Nanobody substitutions against a NifU domain protein

The target is the NIF system FeS cluster assembly NifU N-terminal domain-containing protein.

Target sequence: MTEKSGQSDPLYRELILDHYKNPRNFGTLKDAASEAEDSNPLCGDEIKIGIKVKDSKIADVKYVCSGCAISTAGASLLSEYAKGKRLDDVRRLDRKFILKMLGINPGPARIKCALLPLKALKLAIYSYLGLKFKGTLGNP

Starting nanobody, numbered sequentially along its chain: QLQLVESGGGLVQAGGSLRLSCTASGSTLLMGWFRQGPGKEREFVAVINLLIDTTYYVDSVKGRFTISRDNAKNTLYLQMNSLKSEDTAVYYCAAVPPSDTTKSYWGKGTRVTVSS

A model of the two together, with the target as the first chain:
Amino acid sequence: MTEKSGQSDPLYRELILDHYKNPRNFGTLKDAASEAEDSNPLCGDEIKIGIKVKDSKIADVKYVCSGCAISTAGASLLSEYAKGKRLDDVRRLDRKFILKMLGINPGPARIKCALLPLKALKLAIYSYLGLKFKGTLGNP
Amino acid sequence: QLQLVESGGGLVQAGGSLRLSCTASGSTLLMGWFRQGPGKEREFVAVINLLIDTTYYVDSVKGRFTISRDNAKNTLYLQMNSLKSEDTAVYYCAAVPPSDTTKSYWGKGTRVTVSS
């Protein structure tokens, strides 16, 4: 069997498996400054994210989720990355960052699974900041 | 193209230790080790995620192997302690560059033989 470069990278497969089986920062965040929920009705994935904020940075983040390996690993990886980051830097993260973090090039159905944790995290940040959401929170 | 050069393999008695090295020619986001034992398929050993500074190990090596990185030398290490005959394999370094996270690069491997 020949090893192919590009798609289905074996290192990223193991990374995703690890974060799926052993999600970091999993759980309910006690006394969260803000929480948000979101779901992907196409695959049934659900997530609830809570954050704590100190000095305009994410001081802590926890989530509970159910769903596919991509959305779970995405939540786990994103939570590890976001801790200690400035709110402004996290809310500007985009699709390209998420795909790089997961090492995937998905079709249209899988992209929504990959983006769900980022969308929920942005909702939590915008709720904390008191910003009115007028359709922009759903378009990361 | 990212090039990876492994070193540090050799013959060691069971219970002994070896340290493998892998030097990368450029920037990496993920680096890790796979191994292929005689007559077996290649299997995952350990990975370090340089984006978020986390590590992950296959269960059979947990507590015995430690993956680490020297960023100044662009070098990945695998410290292998309490070696068992089952650890006999060719060890391959693998890495994913930040420029294209859908592609991985591999070294030629370094042979580890654990005698009983």
């Amino acid at each position: 069997m020949t090893e192919k470069s590009g798609q289905s990278d074996p290192l990223y497969r193991e990374l995703i498996l690890d974060h799926y089986k052993n999600p970091r920062n999993f759980g309910t965040l006690k006394d969260a400054a803000s929480e948000a929920e979101d779901s992907n009705p196409l695959c049934g994935d659900e997530i609830k994210i809570g954050i704590k904020v100190k000095d305009s940075k994410i001081a802590d983040v926890k989530y509970v989720c159910s769903g596919c390996a991509i959305s779970t690993a995405g939540a786990s990886l994103l939570s590890e990355y976001a801790k200690g980051k400035r709110l402004d830097d996290v809310r500007r993260l985009d699709r390209k960052f998420i795909l790089k973090m997961l090492g995937i090039n998905p079709g249209p159905a899988r992209i929504k699974c990959a983006l769900l944790p980022l969308k929920a995290l942005k909702l939590a940040i915008y709720s904390y900041l008191g910003l009115k959401f007028k359709g922009t929170l759903g378009n990361p | 193209q990212l090039q990876l050069v492994e070193s540090g393999g050799g013959l060691v008695q069971a219970g002994g230790s070896l340290r493998l090295s892998c030097t990368a020619s450029g920037s990496t986001l993920l680096m890790g080790w796979f191994r292929q034992g005689p007559g077996k398929e290649r299997e995952f050993v350990a990975v370090i995620n340089l984006l978020i500074d986390t590590t992950y190990y296959v269960d059979s090596v947990k507590g015995r192997f430690t993956i680490s990185r020297d960023n100044a030398k662009n070098t990945l290490y695998l410290q292998m302690n309490s070696l068992k005959s089952e650890d006999t394999a060719v060890y391959y370094c693998a890495a994913v560059p930040p420029s294209d996270t859908t592609k991985s690069y591999w070294g030629k491997g370094t042979r580890v033989t654990v005698s009983s």

Every structure and effect on binding described here comes from computation, not experiment.

The first variant makes three binder substitutions: L30Q, A95R and K103G. L30, in the first binding loop, rests against target L11, Y12 and L15, while A95 and K103, in the third, graze target L11 and D9 respectively. Are this variant and the starting design predicted to bind about equally?

Result: No, the variant fares far worse, with no reliable binding position. Polar glutamine and charged arginine probably suit this greasy patch poorly, though their effects cannot be separated.

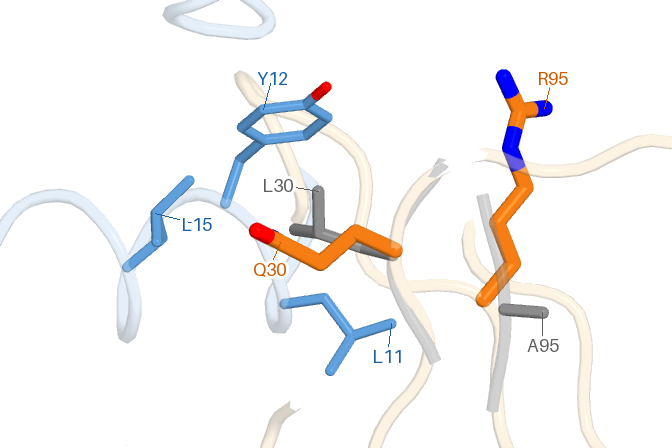
L30Q and A95R laid onto the earlier pose near target L11, Y12 and L15, with old side chains gray, new ones orange and target residues blue. Dashes in these pictures mark polar contacts in a single prediction; the text follows the consensus of the predictions, so the two can differ.

Next come M31V, G32I and T54N. Binder M31 and G32 brush target L11, and T54, in the second loop, brushes target H19 and E80. Which is predicted to bind more tightly, this variant or the starting design?

Result: The starting design, by a wide margin. The variant cannot be placed confidently, perhaps because isoleucine needs room that glycine does not.

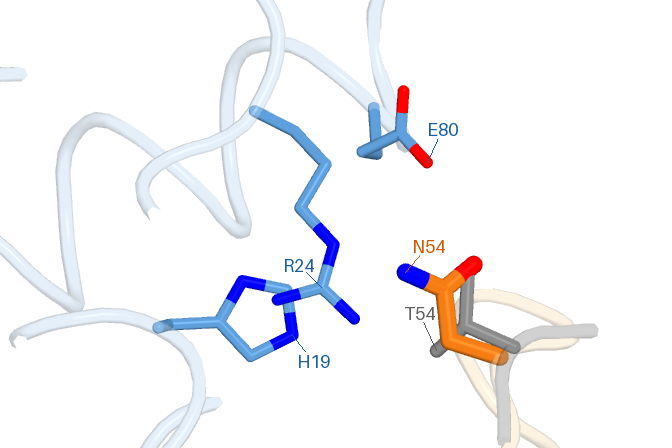
T54N laid onto the earlier pose near target H19, R24 and E80.

Another variant combines L30V, M31W and V96T. All three original residues reach target L11, M31 only lightly, and L30 and V96 also meet target Y12. How does its predicted binding stack up against the starting design?

Result: Far behind, with no dependable pose. Bulky tryptophan may crowd the nanobody's core, or the other two substitutions may weaken the hydrophobic contact.

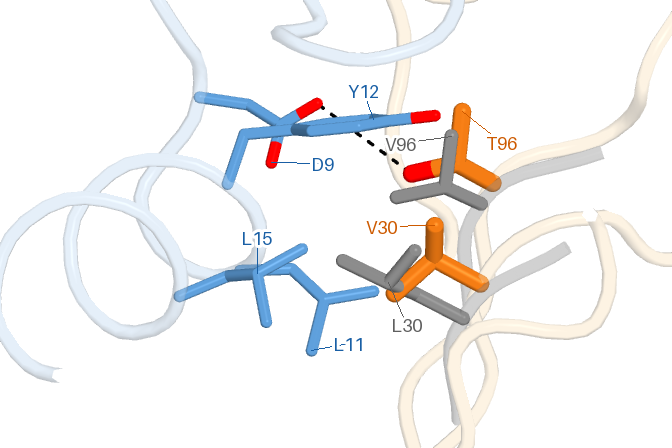
L30V and V96T beside target D9, L11, Y12 and L15.

Now take L30I, N49Y and T101V. Binder L30 covers target L11, Y12 and L15; N49, in the second loop, touches target L15; and T101, in the third, meets target Y12 and K100. Would you agree that this variant is a better predicted binder than the starting design?

Result: Yes, and it becomes the best design so far, carrying all three substitutions forward. I30 keeps the same partners. Y49 spans target Y12, L15, L77 and M101 and hydrogen bonds to the M101 backbone. Binder V101 meets target K100 and G103, while V96 moves from target L11 to D9. The ring's broad hydrophobic reach plausibly helps, but this variant isolates no single substitution.

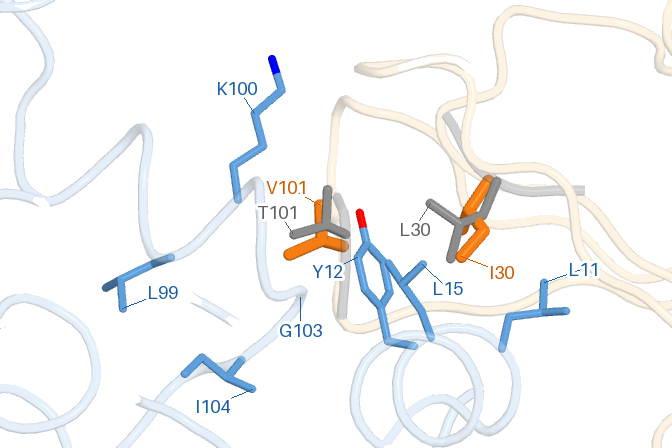
T101V and L30I with target L11, Y12, L15, K100 and G103.

Y105P replaces a third-loop tyrosine that only skims target M1. Is it true that predicted binding now falls short of the best design so far?

Result: No, it is about the same, and the substitution is not kept. Proline has no lasting target contact, while binder S104 settles against target D9. The tyrosine apparently contributes little to the interface.

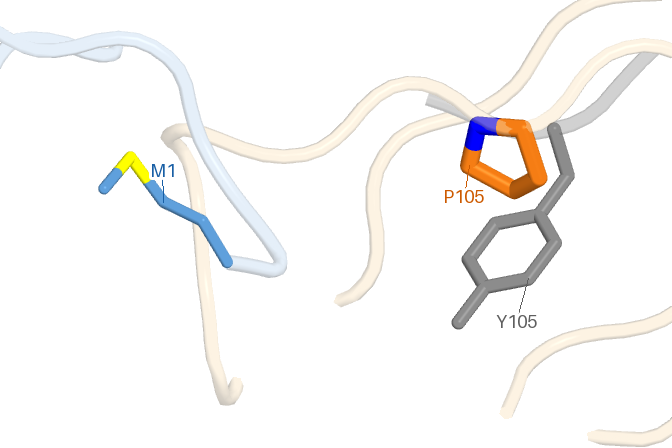
Y105P near target M1.

Next door, S104Q lengthens a binder serine that hydrogen bonds to target D9. Are this variant and the best design so far expected to bind about equally?

Result: No, the variant does worse. Glutamine lies against target P10 and L11 and bonds to the L11 backbone, but the bond to D9 disappears, as does binder V96's contact with it. In this setting, the gains seem not to repay those losses.

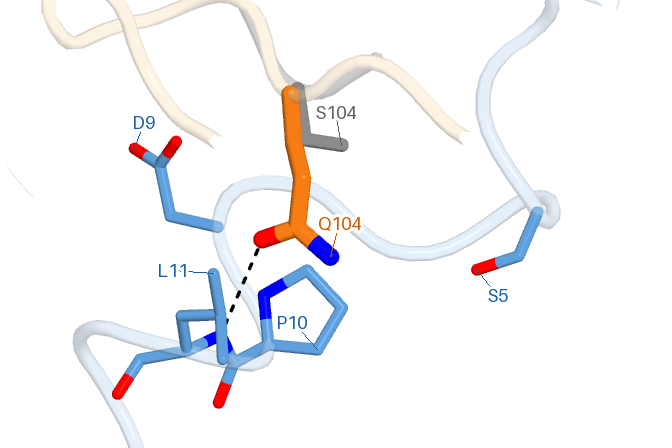
S104Q beside target D9, P10 and L11.

Y49R swaps out the binder tyrosine lying among target Y12, L15, L77 and M101. Which has the tighter predicted binding, this variant or the best design so far?

Result: The best design so far, by a long way. The variant has no trustworthy pose, probably because burying a charge among these hydrophobic helix residues is costly.

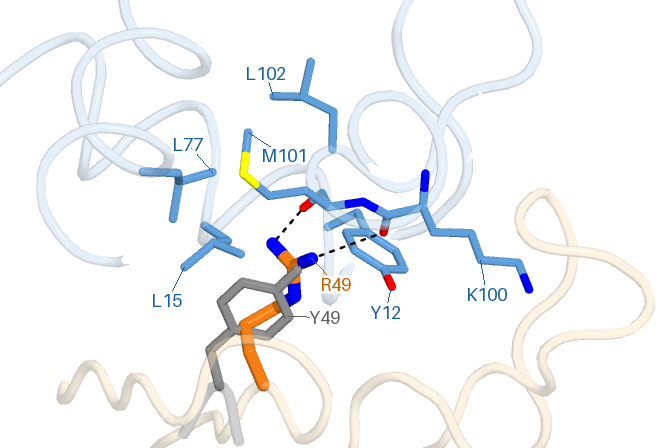
Y49R with target Y12, L15, L77 and M101.

L29F changes a first-loop leucine that leans on target K100. How does it stack up against the best design so far on computed binding?

Result: Roughly level, so leucine stays. Phenylalanine only grazes target Y12 and K100, suggesting that close hydrophobic packing here matters little.

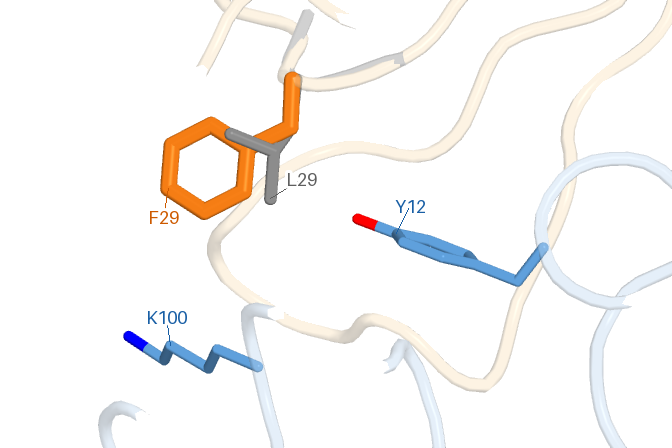
L29F near target Y12 and K100.

A95G removes a methyl group at the base of the binder's third loop, where alanine lightly touches target L11. Would you agree that it improves predicted binding over the best design so far?

Result: No, it is far worse. The light contact remains, and binder L51 loses target F97, which hardly explains so large a drop. Glycine may make the loop's base too flexible.

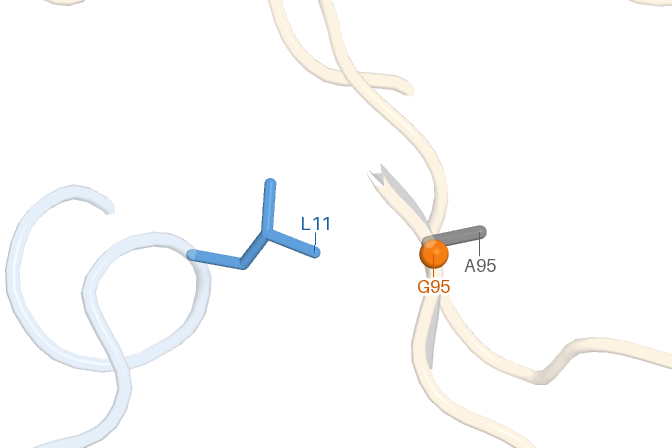
A95G beside target L11.

L29D and Y49L come together. Binder L29 rests on target K100, while Y49 contacts target Y12, L15, L77 and M101. Is it true that the variant is predicted to bind less well than the best design so far?

Result: Yes, far less well, despite a salt bridge from D29 to target K100 and a hydrogen bond from binder T54 to target E80. L49 misses target L77 and the M101 backbone bond, and binder I30, L51 and I52 lose target L15, Y81 and E80 respectively. The new polar links apparently cannot offset the lost packing.

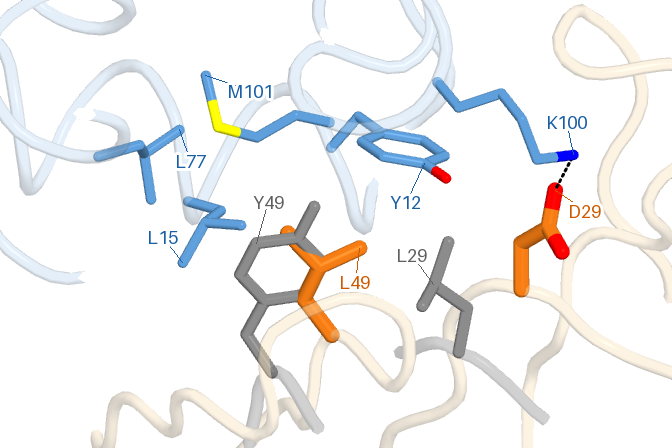
Y49L and L29D with target Y12, L15, L77, K100 and M101.

K103H and S104W alter the third loop, where K103 has no steady partner and S104 hydrogen bonds to target D9. Does the variant about equal the best design so far in predicted binding?

Result: No, it is much worse and cannot be placed reliably. Tryptophan may be too bulky beside the target's D9 loop, although histidine could share the blame.

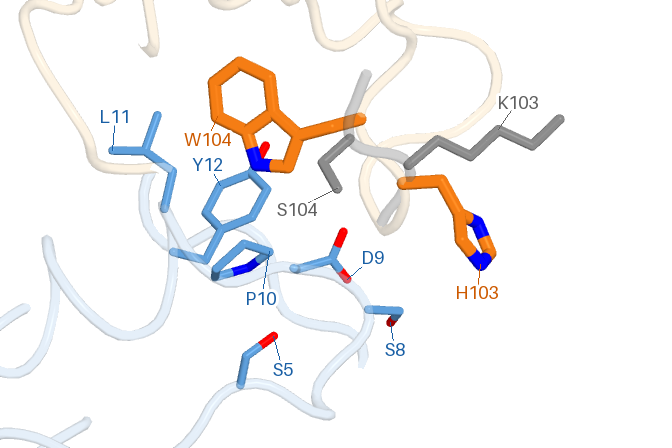
S104W and K103H near target S8, D9, P10 and L11.

Y49F removes only the hydroxyl from the binder tyrosine that bonds to the backbone of target M101. Which is modelled as binding more tightly, this variant or the best design so far?

Result: The best design so far, by a large margin, and the variant's placement is uncertain. This particular design seems to depend on that hydrogen bond, which phenylalanine's ring cannot supply.

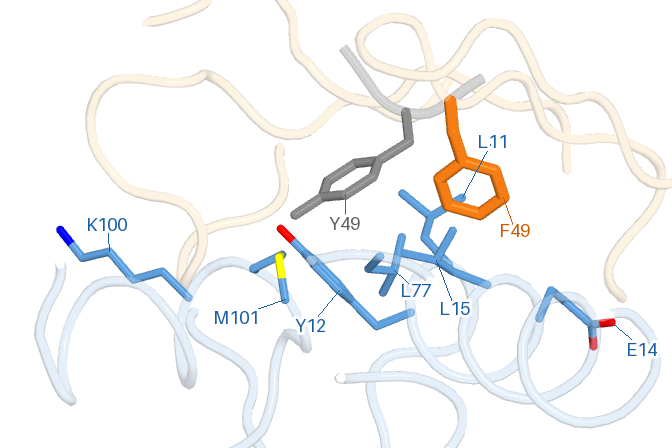
Y49F among target Y12, L15, L77 and M101.

Consider I30M, Y49I and T55H. Binder I30 and Y49 share target Y12 and L15, while T55 skims target D18 and R24. Where does predicted binding stand against the best design so far?

Result: Far behind, with no convincing pose. Isoleucine lacks tyrosine's reach and hydroxyl, a plausible cause, though the other substitutions may contribute.

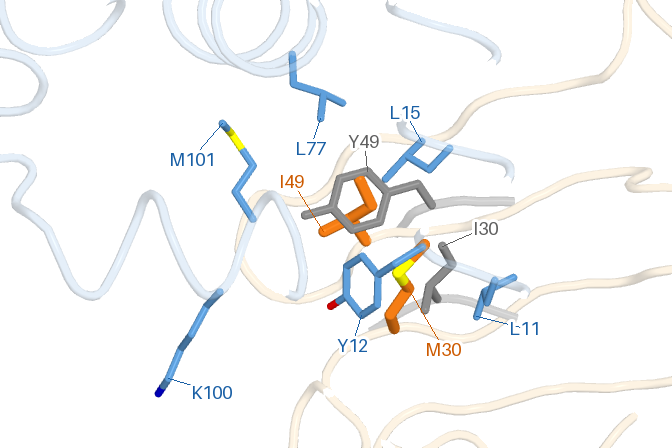
Y49I and I30M with target L11, Y12, L15, L77 and M101.

I30W and Y56K replace the binder isoleucine on target L11, Y12 and L15 and a tyrosine, just past the second loop, on target D18. Would you agree that this is a better predicted binder than the best design so far?

Result: No, it is far worse and finds no clear binding position. Lysine could in principle pair with target D18, but tryptophan may overfill the space at position 30.

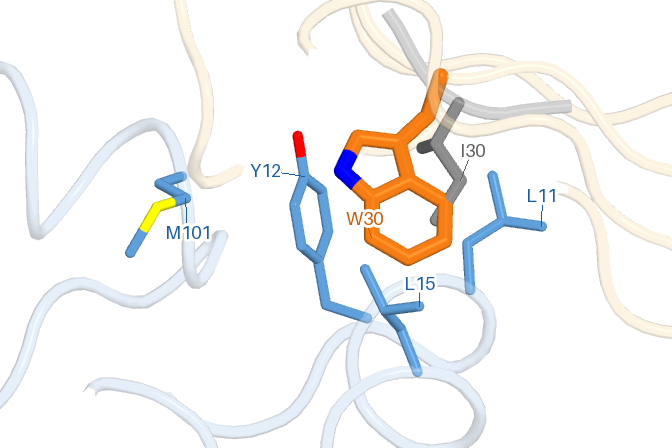
I30W beside target L11, Y12, L15 and M101.

I30A, Y49D and S104T change two binder residues on the patch around target Y12 and L15, plus the serine bonded to target D9. Is it true that expected binding drops below the best design so far?

Result: Yes, far below, and the pose shifts. A30 retains only target Y12, D49 retains only target L15, and T104 merely brushes target P10. Contacts with target Y81, E80 and D9 also go. Smaller side chains and a new charge probably undermine the hydrophobic center.

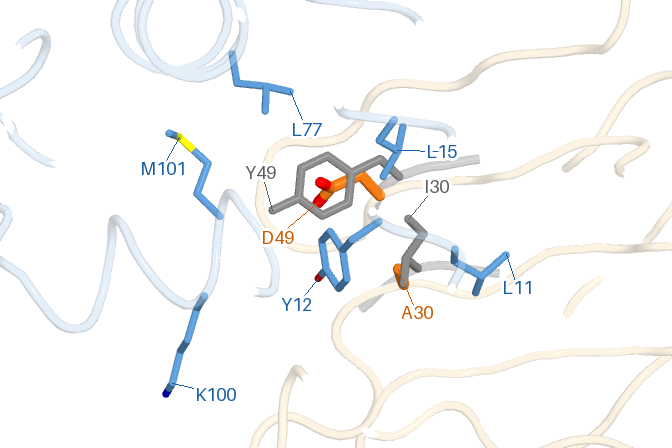
Y49D and I30A with target L11, Y12, L15, L77 and M101.

L29N puts a small amide in place of the binder leucine against target K100. Are this variant and the best design so far predicted to bind about equally?

Result: No, the variant does better and becomes the best design so far. N29 trades that packing for a hydrogen bond to target Y12. A directed polar contact seems more useful here than the greasy surface of leucine or phenylalanine.

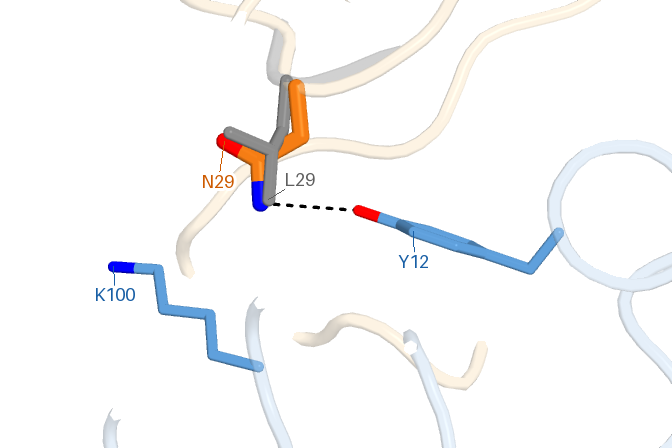
L29N near target Y12 and K100.

With N29 in place come Y49F, T54N and Y56M. Binder Y49 touches target Y12, L15 and L77 and bonds to the M101 backbone, while T54 rests on target H19 and Y56 on target D18. Which is predicted to bind more tightly, this variant or the best design so far?

Result: Neither; they look equivalent, and the substitutions are not kept. F49 loses the bond but contacts all the same residues, N54 hydrogen bonds to target H19, and M56 spreads over target E14, L15 and D18. Given how badly Y49F fares alone, these contacts or N29 may compensate for the missing hydroxyl.

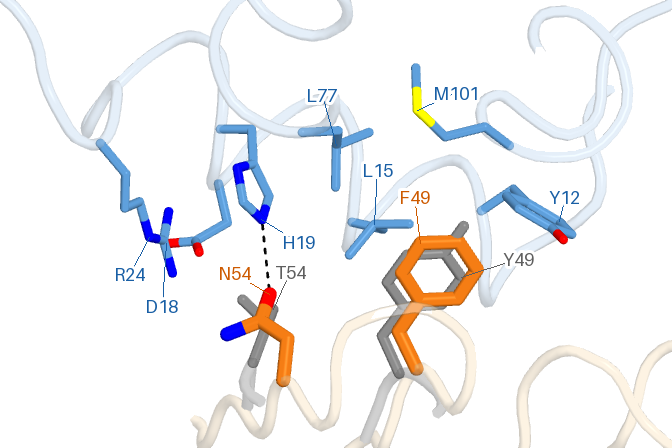
Y49F and T54N with target Y12, L15, H19, L77 and M101.

T102G and S104Q alter the third loop, where T102 grazes target S8 and N105 and S104 bonds to target D9. How does predicted binding stack up against the best design so far?

Result: Ahead of it, and both substitutions are kept. The pose shifts, with G102 just brushing target N105. Q104 lies against target P10 and L11 and bonds to the backbones of D9 and L11. Target D9 also gains a salt bridge with binder R42 and contact with binder F34. N29 switches its bond from target Y12 to the K100 backbone, and I30 lets go of target Y12 and L15. Since S104Q alone hurts an earlier design, glycine's flexibility may let glutamine fit, though N29 could also matter.

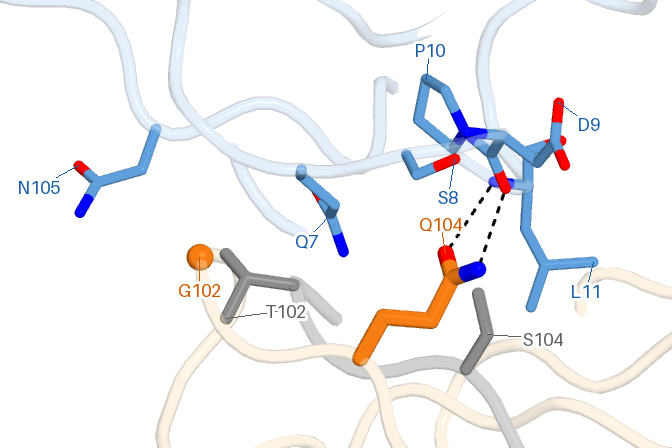
S104Q and T102G near target S8, D9, P10, L11 and N105.

This variant is the best overall, carrying L29N, L30I, N49Y, T101V, T102G and S104Q. It is predicted to bind far better than the starting design, with a confidently modelled interface.

Final sequence: QLQLVESGGGLVQAGGSLRLSCTASGSTNIMGWFRQGPGKEREFVAVIYLLIDTTYYVDSVKGRFTISRDNAKNTLYLQMNSLKSEDTAVYYCAAVPPSDVGKQYWGKGTRVTVSS

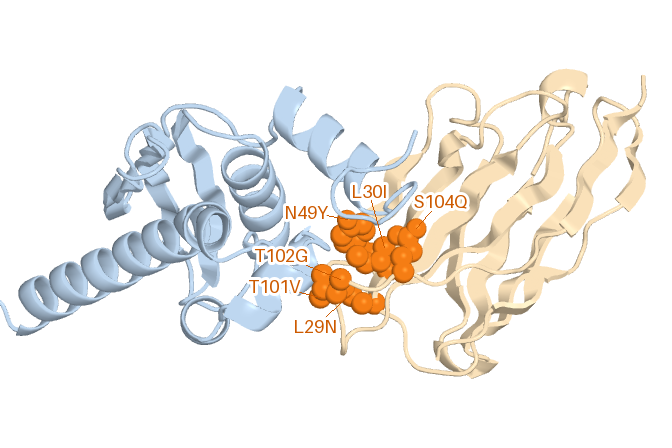
The final complex, with the target pale blue, the binder pale orange and side chains that differ from the start as orange spheres.

The predictions favor a binder that covers the target's hydrophobic surface and hydrogen bonds to the backbone nearby. Target L11 is central, surrounded by binder I30, F34, V47, A94 and Q104. Position 30 appears to suit a medium-sized hydrophobic side chain. Position 49 favors an aromatic ring, most dependably tyrosine, which ends up against target L15, M101 and L102 and bonded to the L102 backbone. Binder L51, I52 and V101 extend the packing over target Y81 and the stretch from F97 to I104, while binder F44 and Y56 line the helix bearing target E14.

Around that center, the predictions favor neutral hydrogen-bonding side chains: asparagine at binder position 29, and glutamine at 104 when accompanied by glycine at 102, with binder R42 supplying a countercharge for target D9. They argue against glycine at 95 and against charged or nonaromatic residues at 49. Tryptophan at 30, 31 or 104 and small or polar residues at 30 also look risky, although those appear only alongside other substitutions.